# Mutating a minibinder against a ClbS/DfsB family protein

The starting design is a 63-residue, three-helix minibinder that rests mainly through its first two helices against the target, a ClbS/DfsB family four-helix bundle protein from the FCB group of bacteria.

Target sequence: MGKRLRRQELLVEIHRERAALDAAFAGLTPRQMTTAGVTHGGWSVKDVLAHLVAWQQMNLDWYAAGLRGEKPAMPAPGYTLRELPRLNEAIYRKHHRRSLQSVLRDYKAHHDRVVALITSLPDSDLITLGRFSWTGPSWTLSDYLRASTAAHYLWARTRIRRWRRSLAKATSPRTG

Starting binder sequence: MSEKEKKINRLEKLLDRALSLLKSNGDDKKKDEFAFEYMMFGYNPDYEELEKFIESFIKKYEK

This is the structural model for those sequences.
């Protein structure tokens, strides 16, 4: 995350990276969308999308708790920051058996919820250091929202594009 | 224990060492930088890169 973006710059980046992610898996069949191997650990495109949704939901939960004056259970109830790899594994196991349709529905809905939040909240909530104690001393809400949207979409599309290229190479004649 | 669980255990031990070094040295800028990069591996998991990140961080403090 190198730079803190103002509302409009953040929304532009989110739109751009979301479109690029949608394009990265456009045209895949349902079977291809559920084929393992997109990431280390054997995730499919579907698993990647469910992971994005889960982190967006956690970010929404942290924000909501902070608005109530509460300290959110970060990153999630039952998990400390020390346990991020375990949390990600738990998220994978929780969502891996969901239908593609259900995951795609959440993928759209959570993006829309985060965009609506960014669009409607006051500038002081979005970009002011220290507005919420849960963000820590060096981060704003905008940094976390960018992490769960534009930056996360970039990570996802990079992995999906690399995996698709490897599929194309695997169908080429081999010298071996 | 699965290979994935063994990897997670190794990462947690490395993290505990890094956090101990941060506590001992009291460098708030480095604490913020570490926390930021580590949190990004929650979003963008790649356990090989995370291990390298933590090891590199520890090495810098042990110089």
């Amino acid at each position: 995350m190198g730079k803190r973006l103002r509302r409009q710059e953040l929304l532009v980046e989110i739109h751009r990276e979301r479109a690029a992610l949608d394009a990265a898996f456009a045209g895949l069949t349902p079977r291809q969308m559920t084929t393992a191997g997109v990431t280390h650990g054997g995730w499919s495109v579907k698993d990647v999308l469910a992971h994005l949704v889960a982190w967006q939901q956690m970010n929404l939960d942290w924000y909501a708790a902070g608005l109530r004056g509460e300290k959110p259970a970060m990153p999630a109830p039952g998990y400390t920051l020390r346990e991020l790899p375990r949390l990600n594994e738990a998220i994978y196991r929780k969502h891996h058996r969901r239908s593609l349709q259900s995951v795609l529905r959440d993928y759209k809905a959570h993006h829309d919820r985060v965009v609506a939040l960014i669009t409607s909240l006051p500038d002081s909530d979005l970009i002011t250091l220290g507005r919420f104690s849960w963000t820590g001393p060096s981060w704003t809400l905008s940094d976390y929202l960018r992490a769960s949207t534009a930056a996360h979409y970039l990570w996802a599309r990079t992995r999906i594009r690399r995996w698709r290229r490897s599929l194309a190479k695997a169908t080429s004649p081999r010298t071996g | 224990m699965s290979e994935k669980e063994k990897k997670i255990n190794r990462l947690e031990k490395l993290l505990d060492r890094a956090l101990s070094l941060l506590k001992s040295n009291g460098d708030d800028k480095k604490k913020d930088e570490f926390a930021f990069e580590y949190m990004m591996f929650g979003y963008n998991p790649d356990y090989e890169e995370l291990e390298k990140f933590i090891e590199s961080f520890i090495k810098k403090y042990e110089k």

Binder helix 1 follows target residues R82 to E89, with K4, E12 and D16 forming salt bridges to target E89, R86 and R82, respectively. Helix 2 supplies most of the nonpolar contact: Y38 and M39 meet target L81, while F36 and M40 meet target W139. At its end, the backbone of G42 and Y43 hydrogen-bonds to target W55, N88, H51 and H152. Binder P45, in the following loop, lies among target W43, H51 and W155.

All structures and binding effects described here are computed, not measured. Each variant is made from, and compared with, the best design so far, called the template.

## 1. L15F

As a result of L15F, predicted affinity increases. The leucine in binder helix 1 contacts only target R82, whereas phenylalanine also reaches L81. The larger ring probably covers more of the nonpolar surface formed by that leucine and the arginine's aliphatic stem. L15F is carried forward in the template.

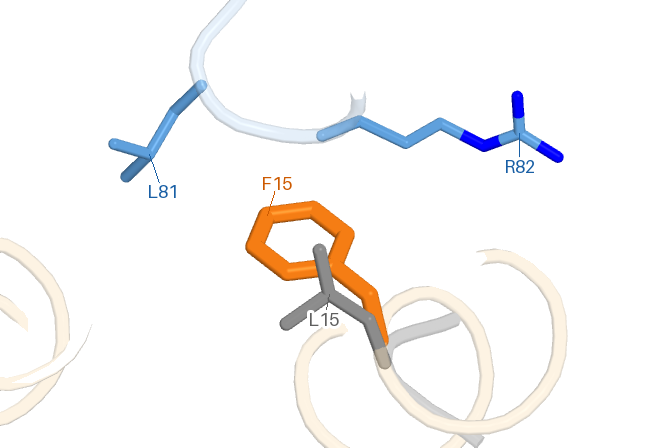
L15F beside target L81 and R82, with the old side chain gray, the new one orange and target residues blue. Dashes in these pictures mark polar contacts in a single prediction; the text follows the consensus of the predictions, so the two can differ.

## 2. Y38F

With Y38F, the binder is predicted to hold the target just as tightly. Removing the hydroxyl costs a hydrogen bond to the backbone of target R82, but the ring still lies against target L81 and L84. The ring therefore seems to be the useful part. The template is unchanged.

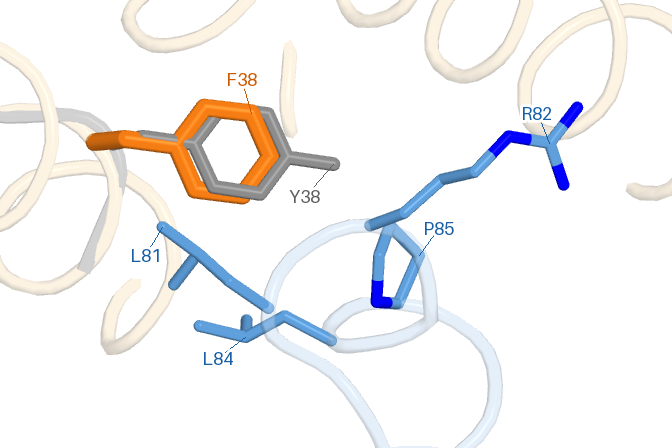
Y38F with target L81, R82, L84 and P85.

## 3. L50I

Assessed for binding, the L50I variant is expected to match the template. This helix 3 leucine only grazes target P85, and isoleucine makes no lasting contact, so the swap has little interface to disturb. It is not kept.

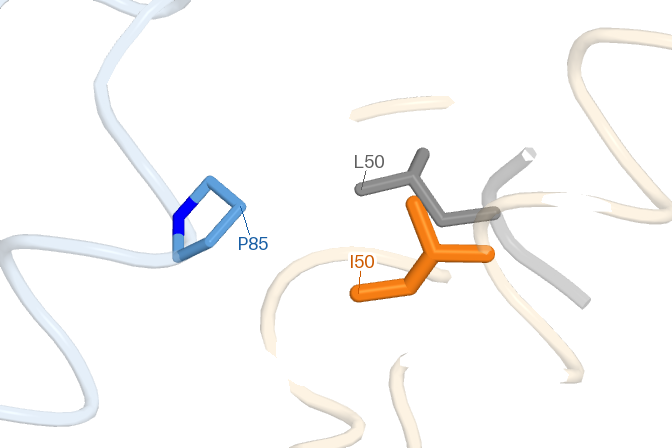
L50I near target P85.

## 4. F15L, D32H, G42A and P45L

Together, F15L, D32H, G42A and P45L lower predicted affinity sharply. Binder L15 gives up target L81, and H32 loses the aspartate's hydrogen bonds to target S138 and W139. Binder A42 gains contact with target L84 but loses a backbone hydrogen bond to W55, while binder L45 adds target N88 to the proline's partners. Undoing L15F plausibly contributes, though the loss cannot be divided among the four mutations.

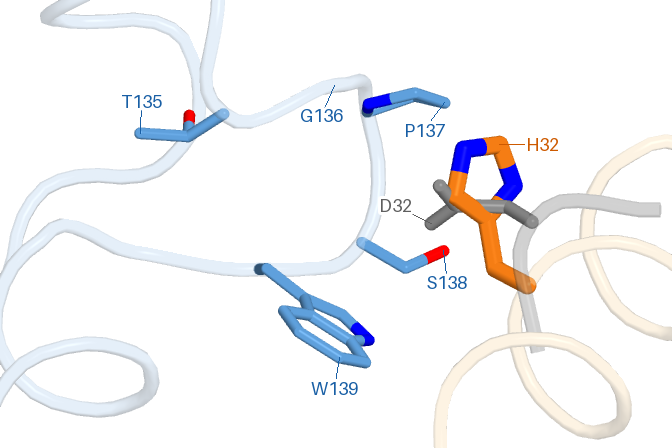
D32H beside target residues T135 to W139.

## 5. Y38E

With Y38E, the modelled binder attaches far less tightly. The ring's contacts with target L81 and L84 disappear, and the glutamate lies against target W139 instead, suggesting a shifted pose. Binder F15 also loses target L81. A carboxylate is probably a poor partner for two leucines, which cannot replace the water it would shed.

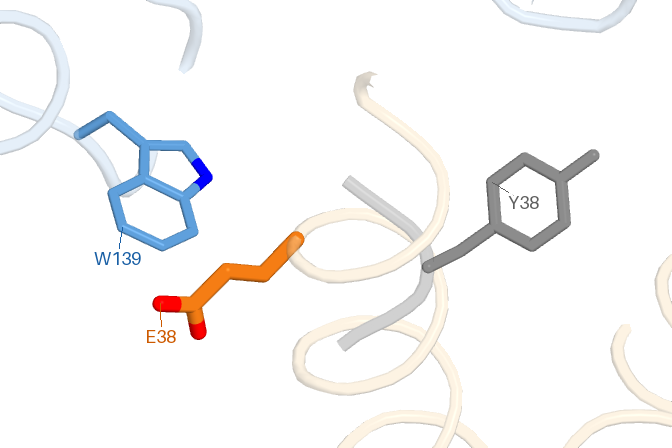
Y38E and target W139, with the old binder laid onto the new pose.

## 6. F15K, D16P, F41Y and P45L

The variant carrying F15K, D16P, F41Y and P45L is predicted to bind much less strongly than the template. It cannot be placed reliably, so its contacts are unknown. In the template, F15 covers target L81 and R82, and D16 pairs with that arginine. Lysine could repel the arginine, while proline removes the acid and may distort helix 1, but neither effect is isolated.

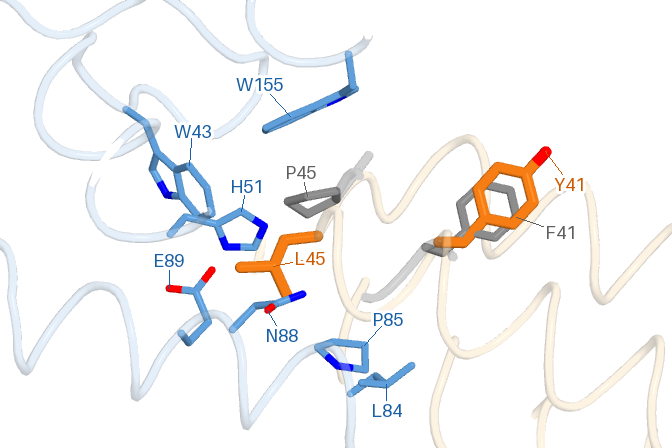
P45L and F41Y laid onto the earlier design's pose, with target residues including W43, H51, N88 and W155.

## 7. L11E

As a result of L11E, computed affinity falls steeply. Both side chains merely brush target P85, and although binder D32 loses hydrogen bonds to target S138 and W139, the local contacts do not explain so large a drop. The leucine may support the binder's own core, where a charge would be costly.

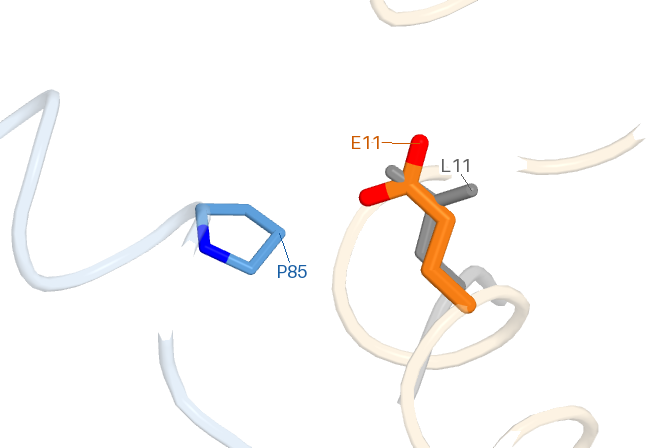
L11E near target P85.

## 8. A35S, G42L, N44S and D46N

With A35S, G42L, N44S and D46N, the binder is expected to bind far less tightly. Binder N46 loses the aspartate's salt bridge to target R159, while S35 and S44 keep their predecessors' contacts. Binder L42 reaches target L84 but loses the backbone bond to W55, and binder M39 leaves target L81. Leucine may be too bulky where the backbone approaches so closely, although the other mutations could share responsibility.

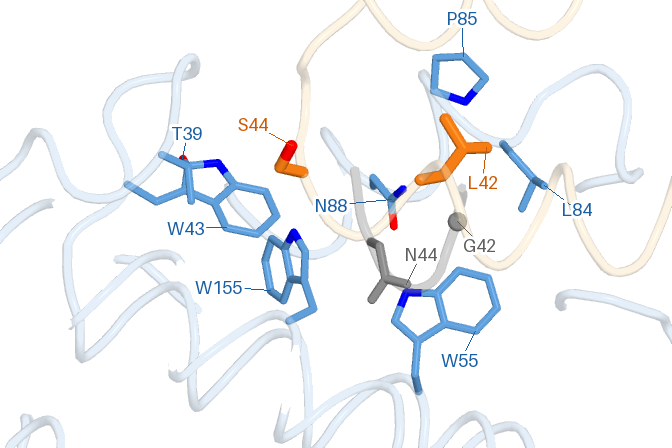
G42L and N44S with target residues including W55, L84, N88 and W155.

## 9. E12P and E48D

For the variant with E12P and E48D, computed binding is weaker than the template's. Binder E12 forms salt bridges with target R82 and R86; proline still touches R82 but pairs with neither. Binder position 48 stays clear of the target, so the likelier cause is the proline, which removes a complementary charge and may strain helix 1.

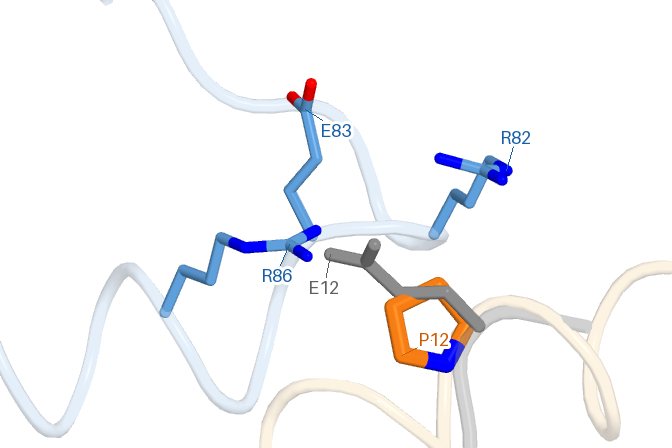
E12P with target R82, E83 and R86.

## 10. Y38Q and Y47L

As a result of Y38Q and Y47L, predicted affinity decreases. Glutamine maintains none of the ring's contacts with target L81, R82 and L84. Binder L47 loses the tyrosine's hydrogen bond to target E89 and only skims P85. Both mutations withdraw an aromatic ring from the same stretch of target, and either could matter.

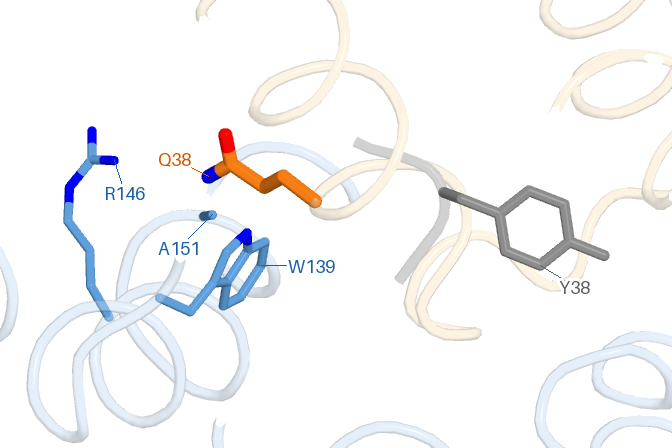
Y38Q with target W139, R146 and A151, the old binder laid onto the new pose.

## 11. D32E

With D32E, the modelled binder holds on just as tightly. The longer acid stays against target P137 but loses the hydrogen bonds to target S138 and W139. Those bonds apparently add little, perhaps because water serves this target loop equally well. The template keeps D32.

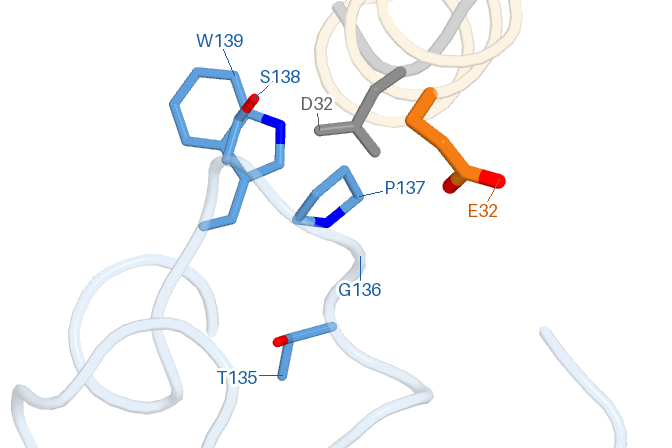
D32E beside target residues T135 to W139.

## 12. F36V and P45M

The variant with F36V and P45M is predicted to bind about as strongly as the template. Valine retains target W139 but lets go of M1, D143 and Y144. Methionine stays against target W43 and W155, trading H51 for N88. Keeping the tryptophan contacts may be enough, or a gain may offset a loss. Neither mutation is kept.

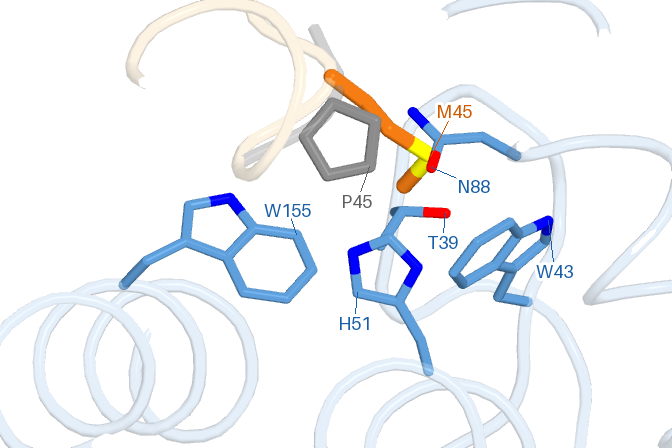
P45M among target T39, W43, H51, N88 and W155.

## 13. A35V, F36M, Y38E and D46P

Combining A35V, F36M, Y38E and D46P greatly reduces predicted affinity. No dependable binding arrangement emerges, so the new contacts cannot be read. Y38E is very damaging alone and may suffice here. D46P also removes the acid that pairs with target R159.

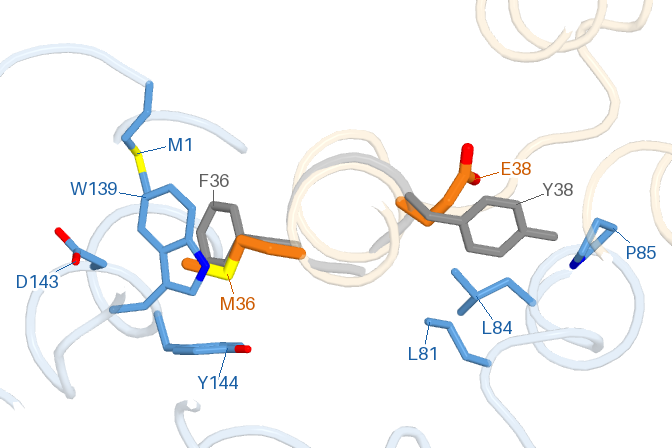
F36M and Y38E laid onto the earlier design's pose, with target residues including L81, L84, W139 and Y144.

## 14. L11D

With L11D, the binder is expected to bind less tightly. The marginal contact with target P85 goes, as does the hydrogen bond from binder Y38 to the backbone of target R82. The penalty is smaller than for L11E, but both acids suggest that the binder needs a hydrophobic residue here for its own structure.

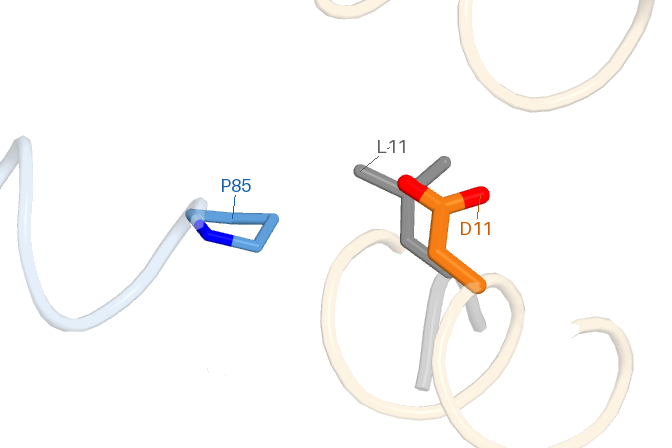
L11D near target P85.

## 15. G42A and N44T

Assessed for binding, the variant with G42A and N44T is predicted to be stronger than the template. Alanine adds contact with target L84 and keeps the backbone bond to N88, though not to W55. Threonine, like asparagine, rests against target W155.

A methyl group may fill a small gap and steady helix 2, but its effect is not separated from that of N44T. G42A also occurs in the much poorer variant 4, showing how little a group's outcome says about one member. Both mutations enter the template.

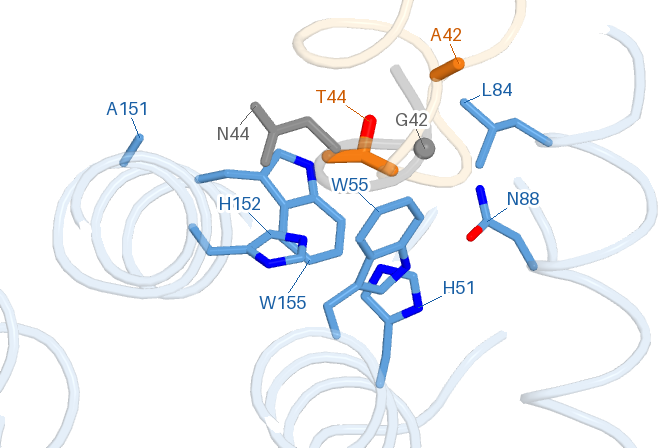
G42A and N44T with target residues including W55, L84, N88 and W155.

## 16. N9K, Y38F, Y43A and P45I

As a result of N9K, Y38F, Y43A and P45I, predicted affinity increases. Binder I45 keeps target T39, W43 and W155 and adds N88, while binder T44 gains a backbone hydrogen bond to target W155. Binder A43 loses target A147 but preserves the backbone bonds to H51 and H152, which need no ring.

Binder F38 stays against target L81 and L84, and K9 replaces a hydrogen bond to target R86 with a nearby like charge. Since Y38F alone is neutral in variant 2 and the lysine looks unfavorable, the gain plausibly comes from position 43 or 45. All four mutations are carried forward.

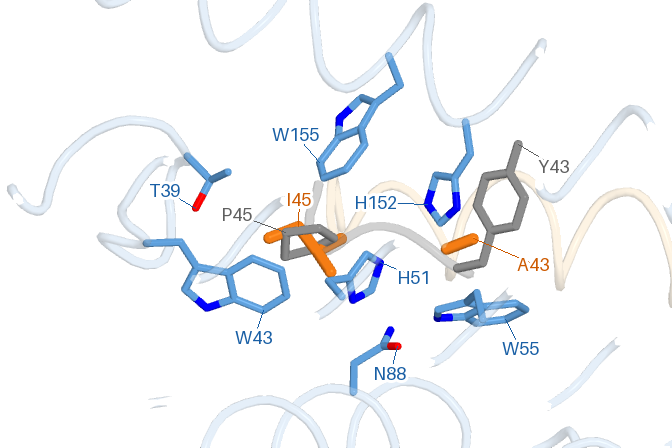
Y43A and P45I with target residues including W43, H51, W55, H152 and W155.

## 17. K30G and I54L

With K30G and I54L, the modelled binder binds less tightly. Neither position holds a target contact before or after, so direct contacts offer no explanation. Glycine may loosen helix 2, or leucine may alter the binder's core; farther away, binder M39 loses target Y144.

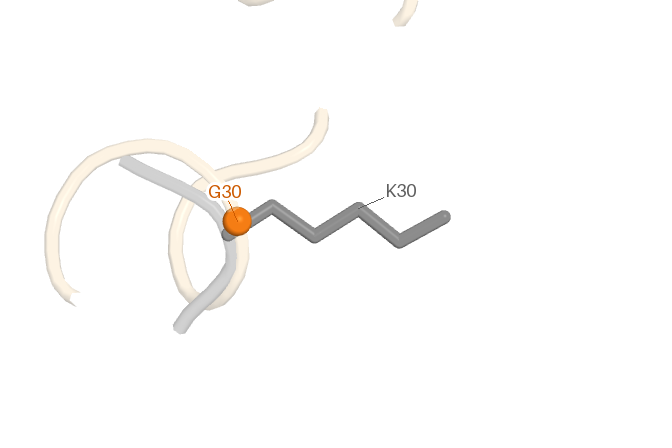
Binder mutation K30G, with no target residue near enough to show.

## 18. D32S

The D32S variant is expected to bind as strongly as the template. Serine keeps contact with target P137 and hydrogen bonds to W139, but loses G136 and S138. A negative charge seems unnecessary beside this loop. The template stays as it is.

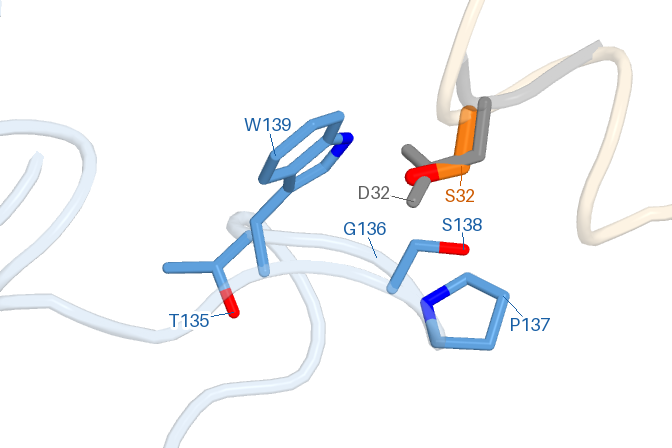
D32S beside target residues T135 to W139.

## 19. L11I and A35K

After L11I and A35K, predicted affinity holds. Isoleucine, like leucine, only grazes target P85, and it preserves the hydrophobic character that the acids remove. Lysine makes fuller contact with target L81 than alanine does, presumably through its aliphatic stem, but the pair brings no net gain and is not kept.

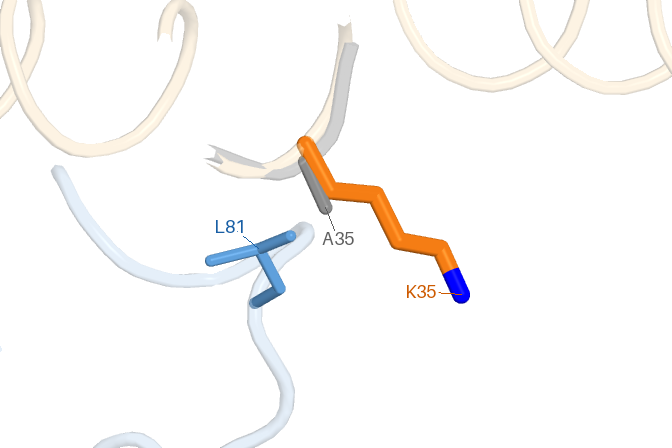
A35K next to target L81.

## The final design and what the target wants

The best design is variant 16, carrying N9K, L15F, Y38F, G42A, Y43A, N44T and P45I. It is predicted to bind far better than the starting design, and its interface is modelled with confidence.

Final binder sequence: MSEKEKKIKRLEKLFDRALSLLKSNGDDKKKDEFAFEFMMFAATIDYEELEKFIESFIKKYEK

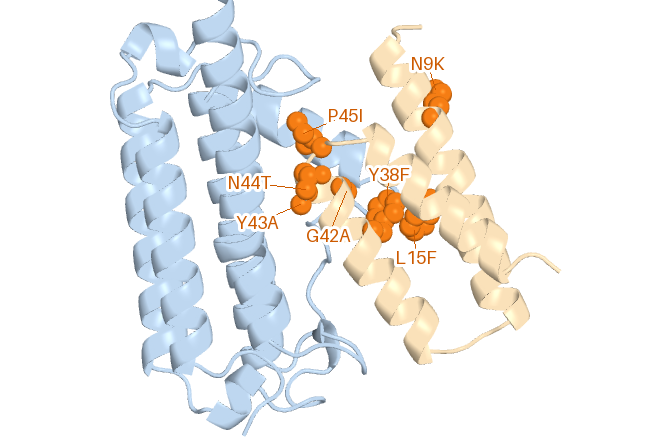
The final complex, with the target pale blue, the binder pale orange and side chains that differ from the start as orange spheres.

The predictions favor aromatic rings around target L81: phenylalanine at binder position 15, the only mutation to help alone, and phenylalanine or tyrosine at 38, which also covers target L84. Binder M39 adds nonpolar contact here, though it is never varied. Alongside, acids at binder positions 12 and 16 complement target R82 and R86, but they are only replaced by proline and in combination, so the value of their charge is inferred.

At the end of helix 2, the favored combination is alanine at 42 and 43, threonine at 44 and isoleucine at 45. It presents backbone groups to target H51, N88 and H152, and a hydrophobic side chain to target W43 and W155. Binder position 32 is more forgiving, accepting aspartate, glutamate or serine.

The predictions argue most clearly against glutamate at binder position 38 and either acid at 11. Less certainly, because each comes with other mutations, they disfavor glutamine at 38, leucine at 42, proline within helix 1 and glycine at 30.